# Mutating an antibody Fv against a helix-turn-helix protein

A tryptophan, set on a helix beside a tyrosine and two basic residues, is the landmark of this binding site on a helix-turn-helix protein from Coriobacteriia. The site continues into the following loop and across to the N-terminal helix, where small nonpolar side chains lie among charged and polar ones.

Target sequence: MNHADLIVARIERARQDRGISVAELARRMGVDRKRLWYVLNGQRSMRVDEFVRLCAVLNMGLGCFLTKEMATELAEARKRTVEEYGTGEPLAPLWFQ

Starting Fv: VH: QVQLQESGPGLVKPSETLSLTCTVSGFSIRNGQWHWVRQAPGKGLEWLGVIMVVGLTFYNTPFTSRLTISVDTSKNQFSLKLSSVTAADTAVYYCARLDEDDTFHWGQGTLVTVSS VL: EIVLTQSPDFQSVTPKEKVTITCRASQSVGNDLHWYQQKPDQSPKLLIKHGSELASGIPSRFSGSGSGTDFTLTINSLEAEDAATYYCQQIFRIPYTFGQGTKLEIK

Co-folded model of the target and the binder:
């Protein structure tokens, strides 16, 4: 499963778990119902703005979309960034709340 | 035209695994949601589960420990395995595709009898 | 799980009469409810989608109404070929569920 497919799968599972219909989710996002249906079924690519809206409506953080392998690799990459540029703390989210 | 055809053994012994395959023609199995539904003789319809994009599965609660739905994209097929069957699992088994209007397009159905 | 309860379970009806079948959901399903017709040894056949939309190729004597928890399938001027079992199905949330069925007989 590639990462784009993982993102779609985790959003669809969250939608199902919360009991929100595709129609209601589309209304909350302000997007067309049929477009959202195609995106959630993997037949159309999700746009970055749609991803942000979906995460906001479903209350999902970026960590929801990582495998254990990716989480490890990104933590190592973050350590290198901290070591090279002199910060010991990750940037706090400004908009995600 | 999308066509769905169930295939597999019509007779399965108690405690064994029921195994069915749905062959999809006229449509790529990568595009859609692929469901199994069953109907015991003289009874109503019972939704079993779905396999969605990239192997995401959901199973009806009574079946979570016994049911596996999988896809073989090279053969354009998806399948059902139901373990530890009893006579209560005797039914006509349907495969179906859920379309963009959230309606099912059904296969022809295949009867599976669980008997000694 | 959303339970769908149909009424009646069985009905014997004279041709050309109006038939009404109801489906009550245990919680709101919005418009995410379909009606199917099933004849012996056949797959279910879609009649009404989303509570009220007539499916392609279905005679206009079939109609659906309702939303939320209460849905009605109506057959105006019943024909002999309409003898079958009728099911409602919700597709609002997994697990998808069906009503127990309503069997219609002619005569």
């Amino acid at each position: 499963m590639n990462h784009a497919d993982l993102i779609v799968a985790r959003i669809e599972r969250a939608r199902q778990d919360r009991g929100i219909s595709v129609a209601e989710l589309a209304r909350r996002m302000g997007v067309d119902r049929k477009r959202l249906w195609y995106v959630l079924n993997g037949q159309r690519s999700m746009r970055v703005d749609e991803f942000v809206r979906l995460c906001a409506v479903l209350n999902m953080g970026l960590g929801c979309f990582l495998t254990k392998e990716m989480a490890t690799e990104l933590a190592e990459a973050r350590k290198r960034t901290v070591e090279e540029y002199g910060t010991g703390e990750p940037l706090a989210p400004l908009w995600f709340q | 035209q999308v066509q769905l055809q169930e295939s597999g053994p019509g007779l399965v012994k108690p405690s064994e695994t029921l195994s069915l395959t749905c062959t999809v023609s006229g449509f790529s199995i990568r595009n859609g949601q692929w469901h199994w539904v069953r109907q015991a003789p003289g009874k109503g319809l019972e939704w079993l589960g779905v396999i969605m994009v990239v192997g995401l599965t959901f199973y009806n609660t009574p079946f979570t420990s016994r049911l596996t739905i999988s896809v073989d994209t090279s053969k354009n097929q998806f399948s059902l395995k139901l373990s530890s069957v009893t006579a209560a699992d005797t039914a006509v088994y349907y495969c179906a595709r859920l379309d963009e209007d959230d309606t099912f397009h059904w296969g022809q159905g295949t009867l599976v009898t669980v008997s000694s | 799980e959303i339970v769908l309860t149909q009424s009646p379970d069985f009905q014997s009806v004279t041709p050309k009469e109006k038939v009404t079948i109801t489906c009550r959901a245990s919680q709101s399903v919005g418009n995410d409810l379909h009606w199917y017709q099933q004849k012996p040894d056949q797959s279910p056949k879609l009649l009404i989608k989303h509570g009220s939309e007539l499916a392609s190729g279905i005679p206009s004597r079939f109609s659906g109404s309702g939303s939320g928890t209460d849905f009605t399938l109506t057959i105006n001027s019943l024909e002999a070929e309409d003898a079958a079992t009728y099911y409602c199905q919700q597709i609002f949330r997994i697990p998808y569920t069906f009503g127990q069925g309503t069997k219609l007989e002619i005569k």

Binding has not been measured, and every structure and outcome here is a computed prediction. Antibody residues are labelled heavy or light and numbered sequentially along each chain, while unlabelled residues belong to the target. Each variant is made from, and compared with, the best design so far, called the reference.

## 1. Heavy positions 52 and 102

With asparagine in place of heavy Met52 and glutamate in place of heavy Asp102, the variant is predicted to outperform the starting design. In CDR-H2, the methionine's contact with Glu12 gives way to a faint one with Leu40 and Asn41. In CDR-H3, the longer glutamate rests against Trp37, which the aspartate only grazes. Heavy Gln33 also meets Trp37, and heavy Val53 meets Gly42. The mutations cannot be credited separately, and both are carried forward.

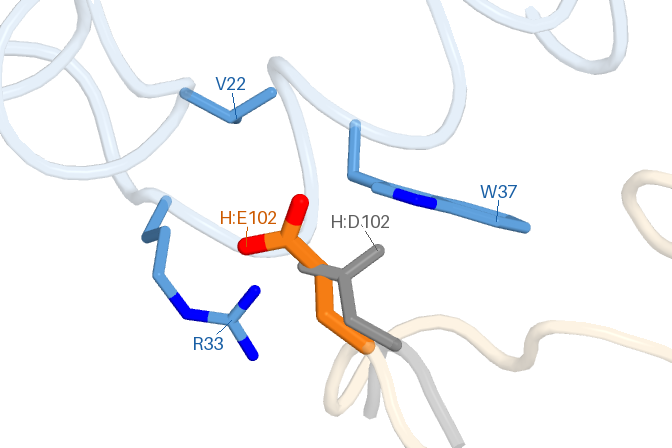
Glutamate (orange) in place of heavy Asp102 (gray), with target residues including Arg33 and Trp37 in blue. Throughout, dashed lines are the polar contacts of just the one model drawn; the text follows the consensus of the predictions, so the two can differ.

## 2. Heavy positions 30 and 100

Lysine in place of heavy Arg30, evaluated with proline in place of heavy Glu100, hurts predicted binding. In the reference, the arginine only brushes Gln43, whereas the glutamate lies against Lys34, Trp37 and Tyr38 and hydrogen-bonds to Tyr38 and, through its backbone, Arg33. The variant has no reliable pose, so the cause stays open. The reference stands.

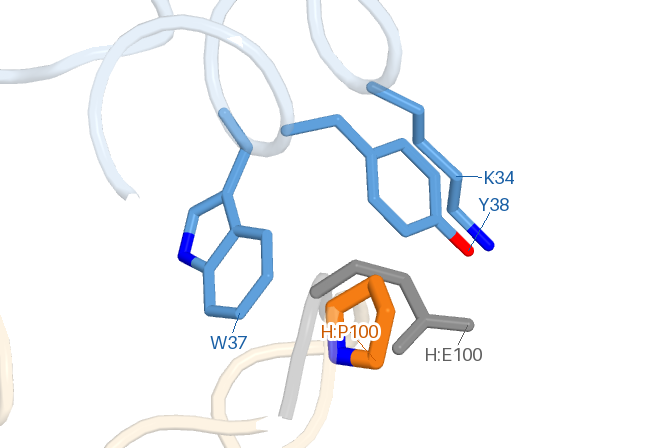
Proline in place of heavy Glu100, with Lys34, Trp37 and Tyr38.

## 3. Heavy positions 52 and 53

For aspartate in place of heavy Asn52 and tyrosine in place of heavy Val53, the computed result is far weaker binding. The original pair sits by Leu40, Asn41 and Gly42, and the variant cannot be placed with confidence. An aromatic ring may be too large against Gly42, or the new charge may be unwelcome. Neither mutation is kept.

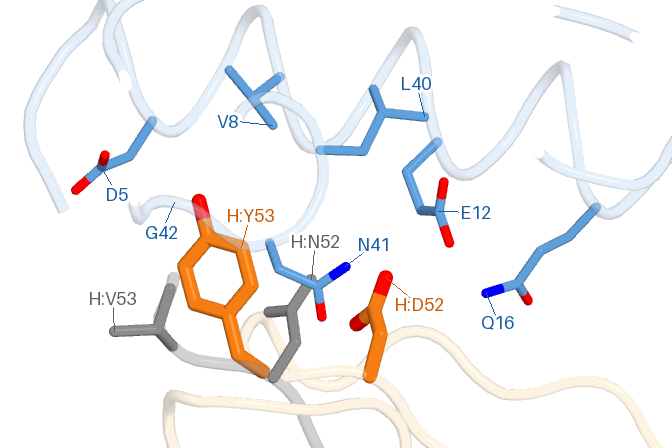
Aspartate and tyrosine in place of heavy Asn52 and heavy Val53, with Glu12, Asn41 and Gly42.

## 4. Heavy positions 58 and 101

When the binder has leucine in place of heavy Phe58 and serine in place of heavy Asp101, predicted affinity falls steeply. The mutations remove a ring that covers Arg13 and Gln16 and a carboxylate that forms salt bridges with Arg33 and Lys34. No dependable pose emerges, and either loss could be responsible. Both mutations are dropped.

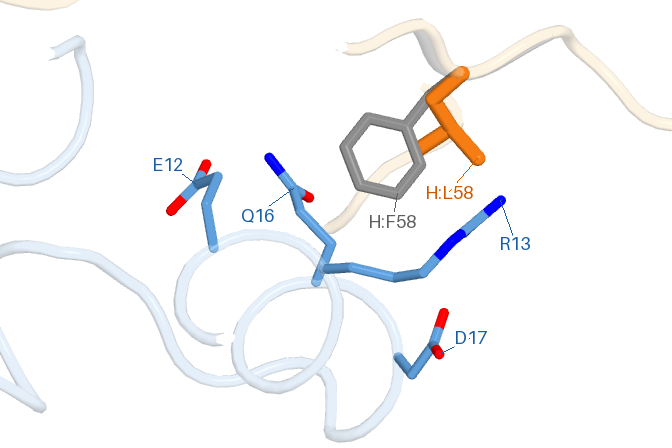
Leucine in place of heavy Phe58, laid onto the earlier design's pose, with Glu12, Arg13 and Gln16.

## 5. Heavy position 53 and light position 94

With alanine in place of heavy Val53 and valine in place of light Ile94 both included, the binder is expected to outbind the reference. The alanine keeps the Gly42 contact and adds a backbone-to-backbone hydrogen bond with Asn41. The valine, in CDR-L3, stays against Gln16 and now bonds to it through its backbone. Heavy Gln33 also bonds to Asn41, and heavy Val54 reaches Val8. Smaller side chains plausibly let the loops settle closer. Both mutations are carried forward.

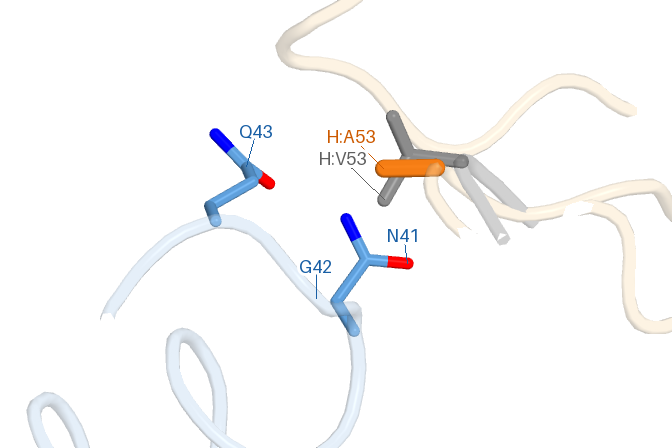
Alanine in place of heavy Val53, with Asn41, Gly42 and Gln43.

## 6. Heavy positions 100 and 104

The effect of proline in place of heavy Glu100 and aspartate in place of heavy Phe104 is to boost predicted binding. Of the glutamate's partners, proline keeps only Trp37, but heavy Asp99 takes over packing and hydrogen bonding at Tyr38. Heavy Glu102 loses hold of Arg33 and Trp37, and heavy position 104 has no steady target contact before or after.

Proline may favor a useful CDR-H3 shape, but it also appears in the weaker variant 2, so the accompanying mutations evidently matter. Both mutations enter the reference.

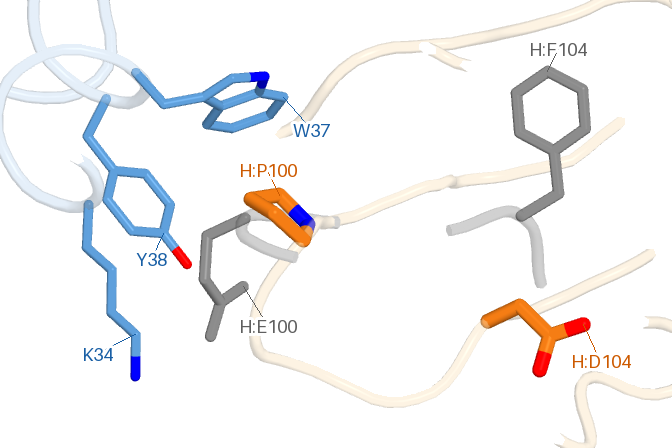
Proline and aspartate in place of heavy Glu100 and heavy Phe104, with Lys34, Trp37 and Tyr38.

## 7. Light position 93

With isoleucine in place of light Arg93, the variant is modelled as outperforming the reference. The arginine touches Gly19 and hydrogen-bonds to the Gln16 backbone, whereas isoleucine nestles against both residues. Heavy Asp99 gains Trp37, and heavy Asp101 loses its salt bridge to Lys34. A compact nonpolar group may suit this arginine-rich stretch of the target better than another positive charge. The mutation is kept.

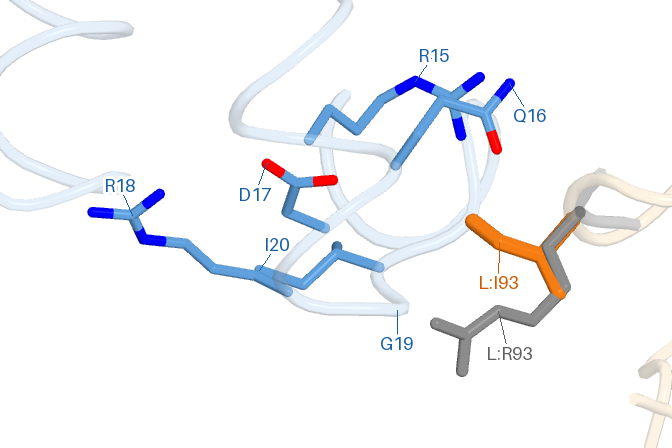
Isoleucine in place of light Arg93, with Arg15, Gln16, Arg18 and Gly19.

## 8. Heavy position 98

Methionine in place of heavy Leu98 neither helps nor hurts predicted binding appreciably. Both side chains only skim Trp37, consistent with a peripheral position. Heavy Asp101 switches its salt bridge from Arg33 to Lys34, and heavy Asp99 leaves Trp37. The leucine stays.

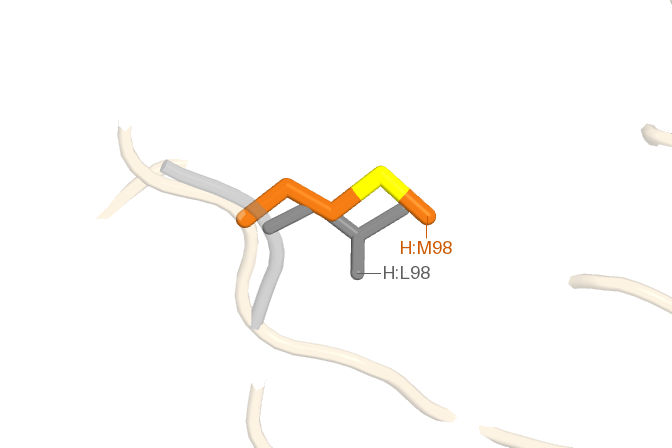
Methionine in place of heavy Leu98, with no target residue close enough to be drawn.

## 9. Heavy positions 32 and 56

For alanine in place of heavy Gly32 and asparagine in place of heavy Leu56, computed binding is weaker. In CDR-H1, the glycine's backbone bond to Asn41 disappears, the alanine scarcely reaches Gln43, and heavy Gln33 loses its Trp37 contact and Asn41 bond. The leucine lies across Ala9 and Glu12, while asparagine gives up Glu12 and bonds to Arg13 and the Ala9 backbone. These new bonds apparently do not offset the combined losses, and the reference stands.

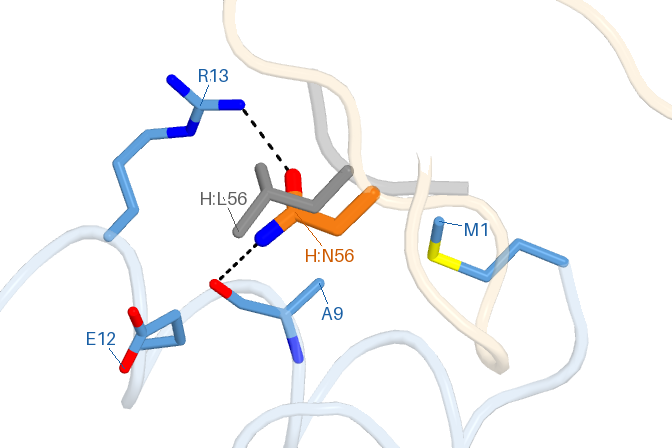
Asparagine in place of heavy Leu56, with Met1, Ala9, Glu12 and Arg13.

## 10. Heavy positions 56 and 101

When asparagine in place of heavy Leu56 is paired with glycine in place of heavy Asp101, predicted affinity drops sharply. The asparagine behaves as in variant 9, but glycine forfeits the Arg33 salt bridge and the Lys34 contact. Hydrogen bonds from heavy Gly32 to Asn41 and heavy Asp99 to Tyr38 also vanish. The larger decline suggests that the aspartate matters, although its removal is not isolated. Neither mutation is kept.

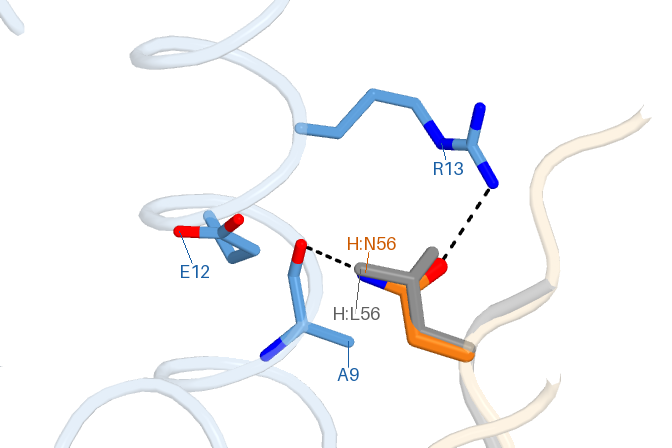
Asparagine in place of heavy Leu56, with Ala9, Glu12 and Arg13.

## 11. Heavy position 99

With arginine in place of heavy Asp99, the binder is expected to underperform the reference. Arginine preserves the packing and hydrogen bond at Tyr38 but loses Trp37. Variant 8 tolerates that same loss, so positive charge near Arg33 and Lys34, or added bulk, is a likelier cause. The aspartate is retained.

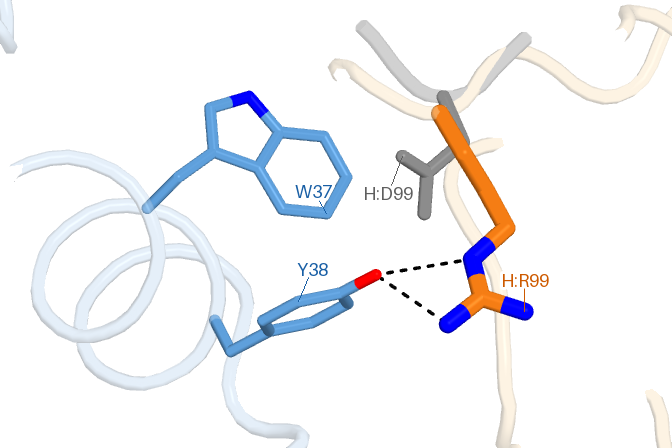
Arginine in place of heavy Asp99, with Trp37 and Tyr38.

## 12. Heavy position 54

What proline in place of heavy Val54 does is greatly reduce predicted binding. The valine fits against Asp5, Val8 and Ala9 on the N-terminal helix, and the variant yields no trustworthy pose. Proline restricts the backbone and lacks an amide hydrogen, so it may distort CDR-H2. The valine stays.

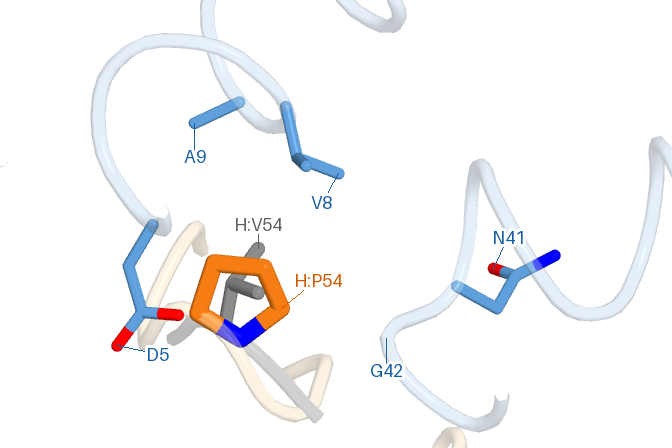
Proline in place of heavy Val54, with Asp5, Val8 and Ala9.

## 13. Heavy position 56 and light position 93

With aspartate in place of heavy Leu56 and histidine in place of light Ile93, the variant is predicted to fall far short of the reference. The aspartate keeps Ala9 and forms a salt bridge with Arg13 but leaves Glu12. The histidine bonds to the Gln16 backbone but leaves Gly19. Bonds from heavy Gly32 to Asn41 and heavy Asp99 to Tyr38 are lost too. Polar contacts seem a poor exchange for nonpolar packing here, and both mutations are dropped.

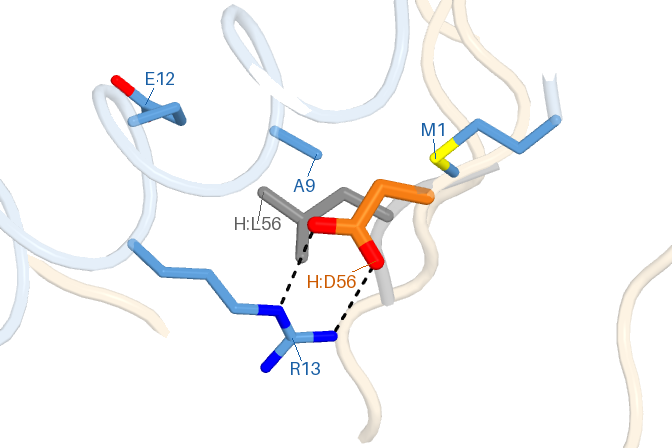
Aspartate in place of heavy Leu56, with Ala9, Glu12 and Arg13.

## 14. Light positions 93 and 94

Arginine in place of light Ile93, evaluated with asparagine in place of light Val94, severely hurts modelled binding. The arginine reverses variant 7 and hardly reaches Gln16 or Gly19. The asparagine stays on Gln16, bonding through its side chain where valine uses its backbone. Across the interface, heavy Val54 loses Val8 and Ala9, which suggests a shift of the whole Fv. The reference is unchanged.

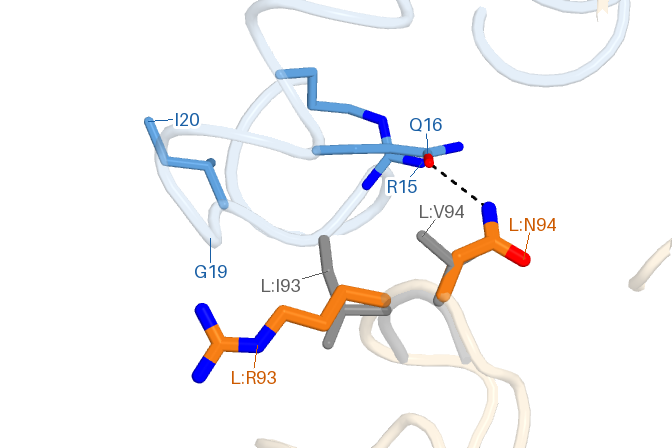
Arginine and asparagine in place of light Ile93 and light Val94, with Gln16 and Gly19.

## 15. Light position 50

For glutamine in place of light His50, computed binding is essentially unaltered. Either CDR-L2 side chain makes only glancing contact with Arg33. As in variant 8, heavy Asp101 moves its salt bridge to Lys34 at no evident cost. The histidine stays.

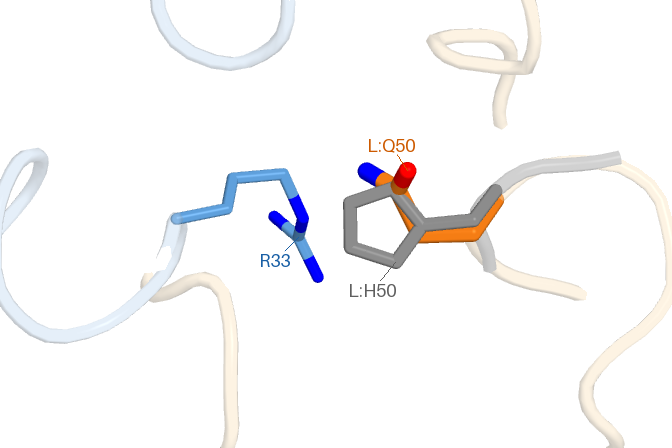
Glutamine in place of light His50, with Arg33.

## 16. Heavy position 56

When arginine is put in place of heavy Leu56, predicted affinity falls markedly. No reliable pose shows what replaces the leucine's packing on Ala9 and Glu12. Repulsion from Arg13 may contribute, but a preference for a nonpolar side chain better fits the asparagine and aspartate variants as well. The leucine is retained.

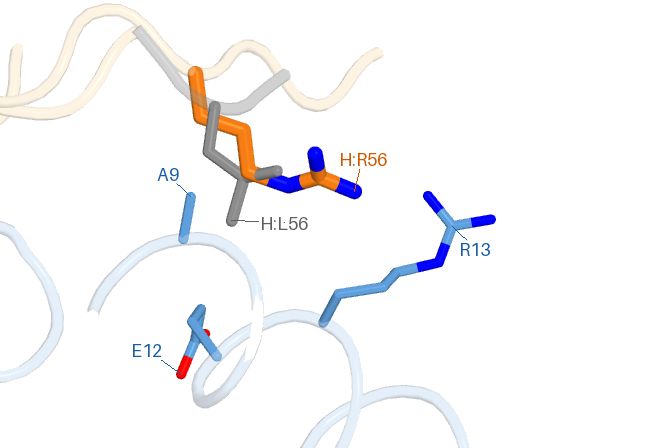
Arginine in place of heavy Leu56, with Ala9, Glu12 and Arg13.

## 17. Heavy positions 52 and 54

With leucine in place of heavy Asn52 and asparagine in place of heavy Val54, the binder is expected to trail the reference by a wide margin. The original asparagine rests on Asn41, and the valine on Asp5, Val8 and Ala9. Reversing their polarity may mismatch both surfaces, but the pose is too uncertain to tell. Neither mutation is kept.

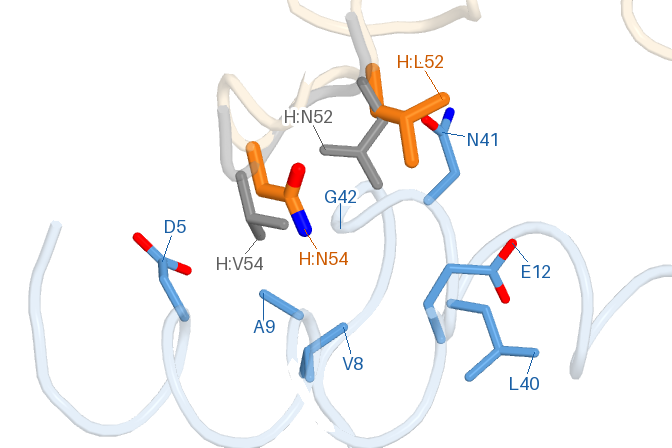
Leucine and asparagine in place of heavy Asn52 and heavy Val54, with Asp5, Val8, Ala9 and Asn41.

## The final design and the target's preferences

Variant 7, which also carries the mutations of variants 1, 5 and 6, is the best overall. It is predicted to bind far better than the starting design, and its modelled interface is moderately confident.

Final Fv: VH: QVQLQESGPGLVKPSETLSLTCTVSGFSIRNGQWHWVRQAPGKGLEWLGVINAVGLTFYNTPFTSRLTISVDTSKNQFSLKLSSVTAADTAVYYCARLDPDETDHWGQGTLVTVSS VL: EIVLTQSPDFQSVTPKEKVTITCRASQSVGNDLHWYQQKPDQSPKLLIKHGSELASGIPSRFSGSGSGTDFTLTINSLEAEDAATYYCQQIFIVPYTFGQGTKLEIK

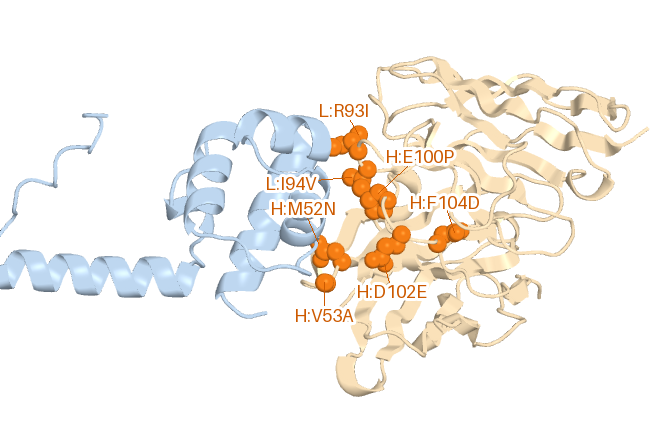
The final complex, with the target pale blue, the binder pale orange and side chains that differ from the start as orange spheres.

Along the target's N-terminal helix and the loop after it, the predictions favor nonpolar side chains: heavy Val54, heavy Leu56 and heavy Phe58 from Asp5 to Gln16, then light Val94, light Ile93 and light Phe92 from Gln16 to Ser21. Around Asn41 they favor small residues with backbone hydrogen bonds, heavy Gly32 and heavy Ala53, beside the amides of heavy Gln33 and heavy Asn52. At Trp37 and Tyr38, the preferred CDR-H3 combines heavy Asp99 with heavy Pro100, whose gain appears only together with heavy Asp104. Heavy Asp101 supplies an acid for Arg33 or Lys34.

Single mutations argue against arginine at heavy positions 56 and 99 or light position 93, and against proline at heavy position 54. Paired mutations suggest, less directly, avoiding bulk at heavy position 53 and loss of the acid at heavy position 101. In these predictions, a new hydrogen bond or salt bridge is not enough reason to give up nonpolar packing on the N-terminal helix.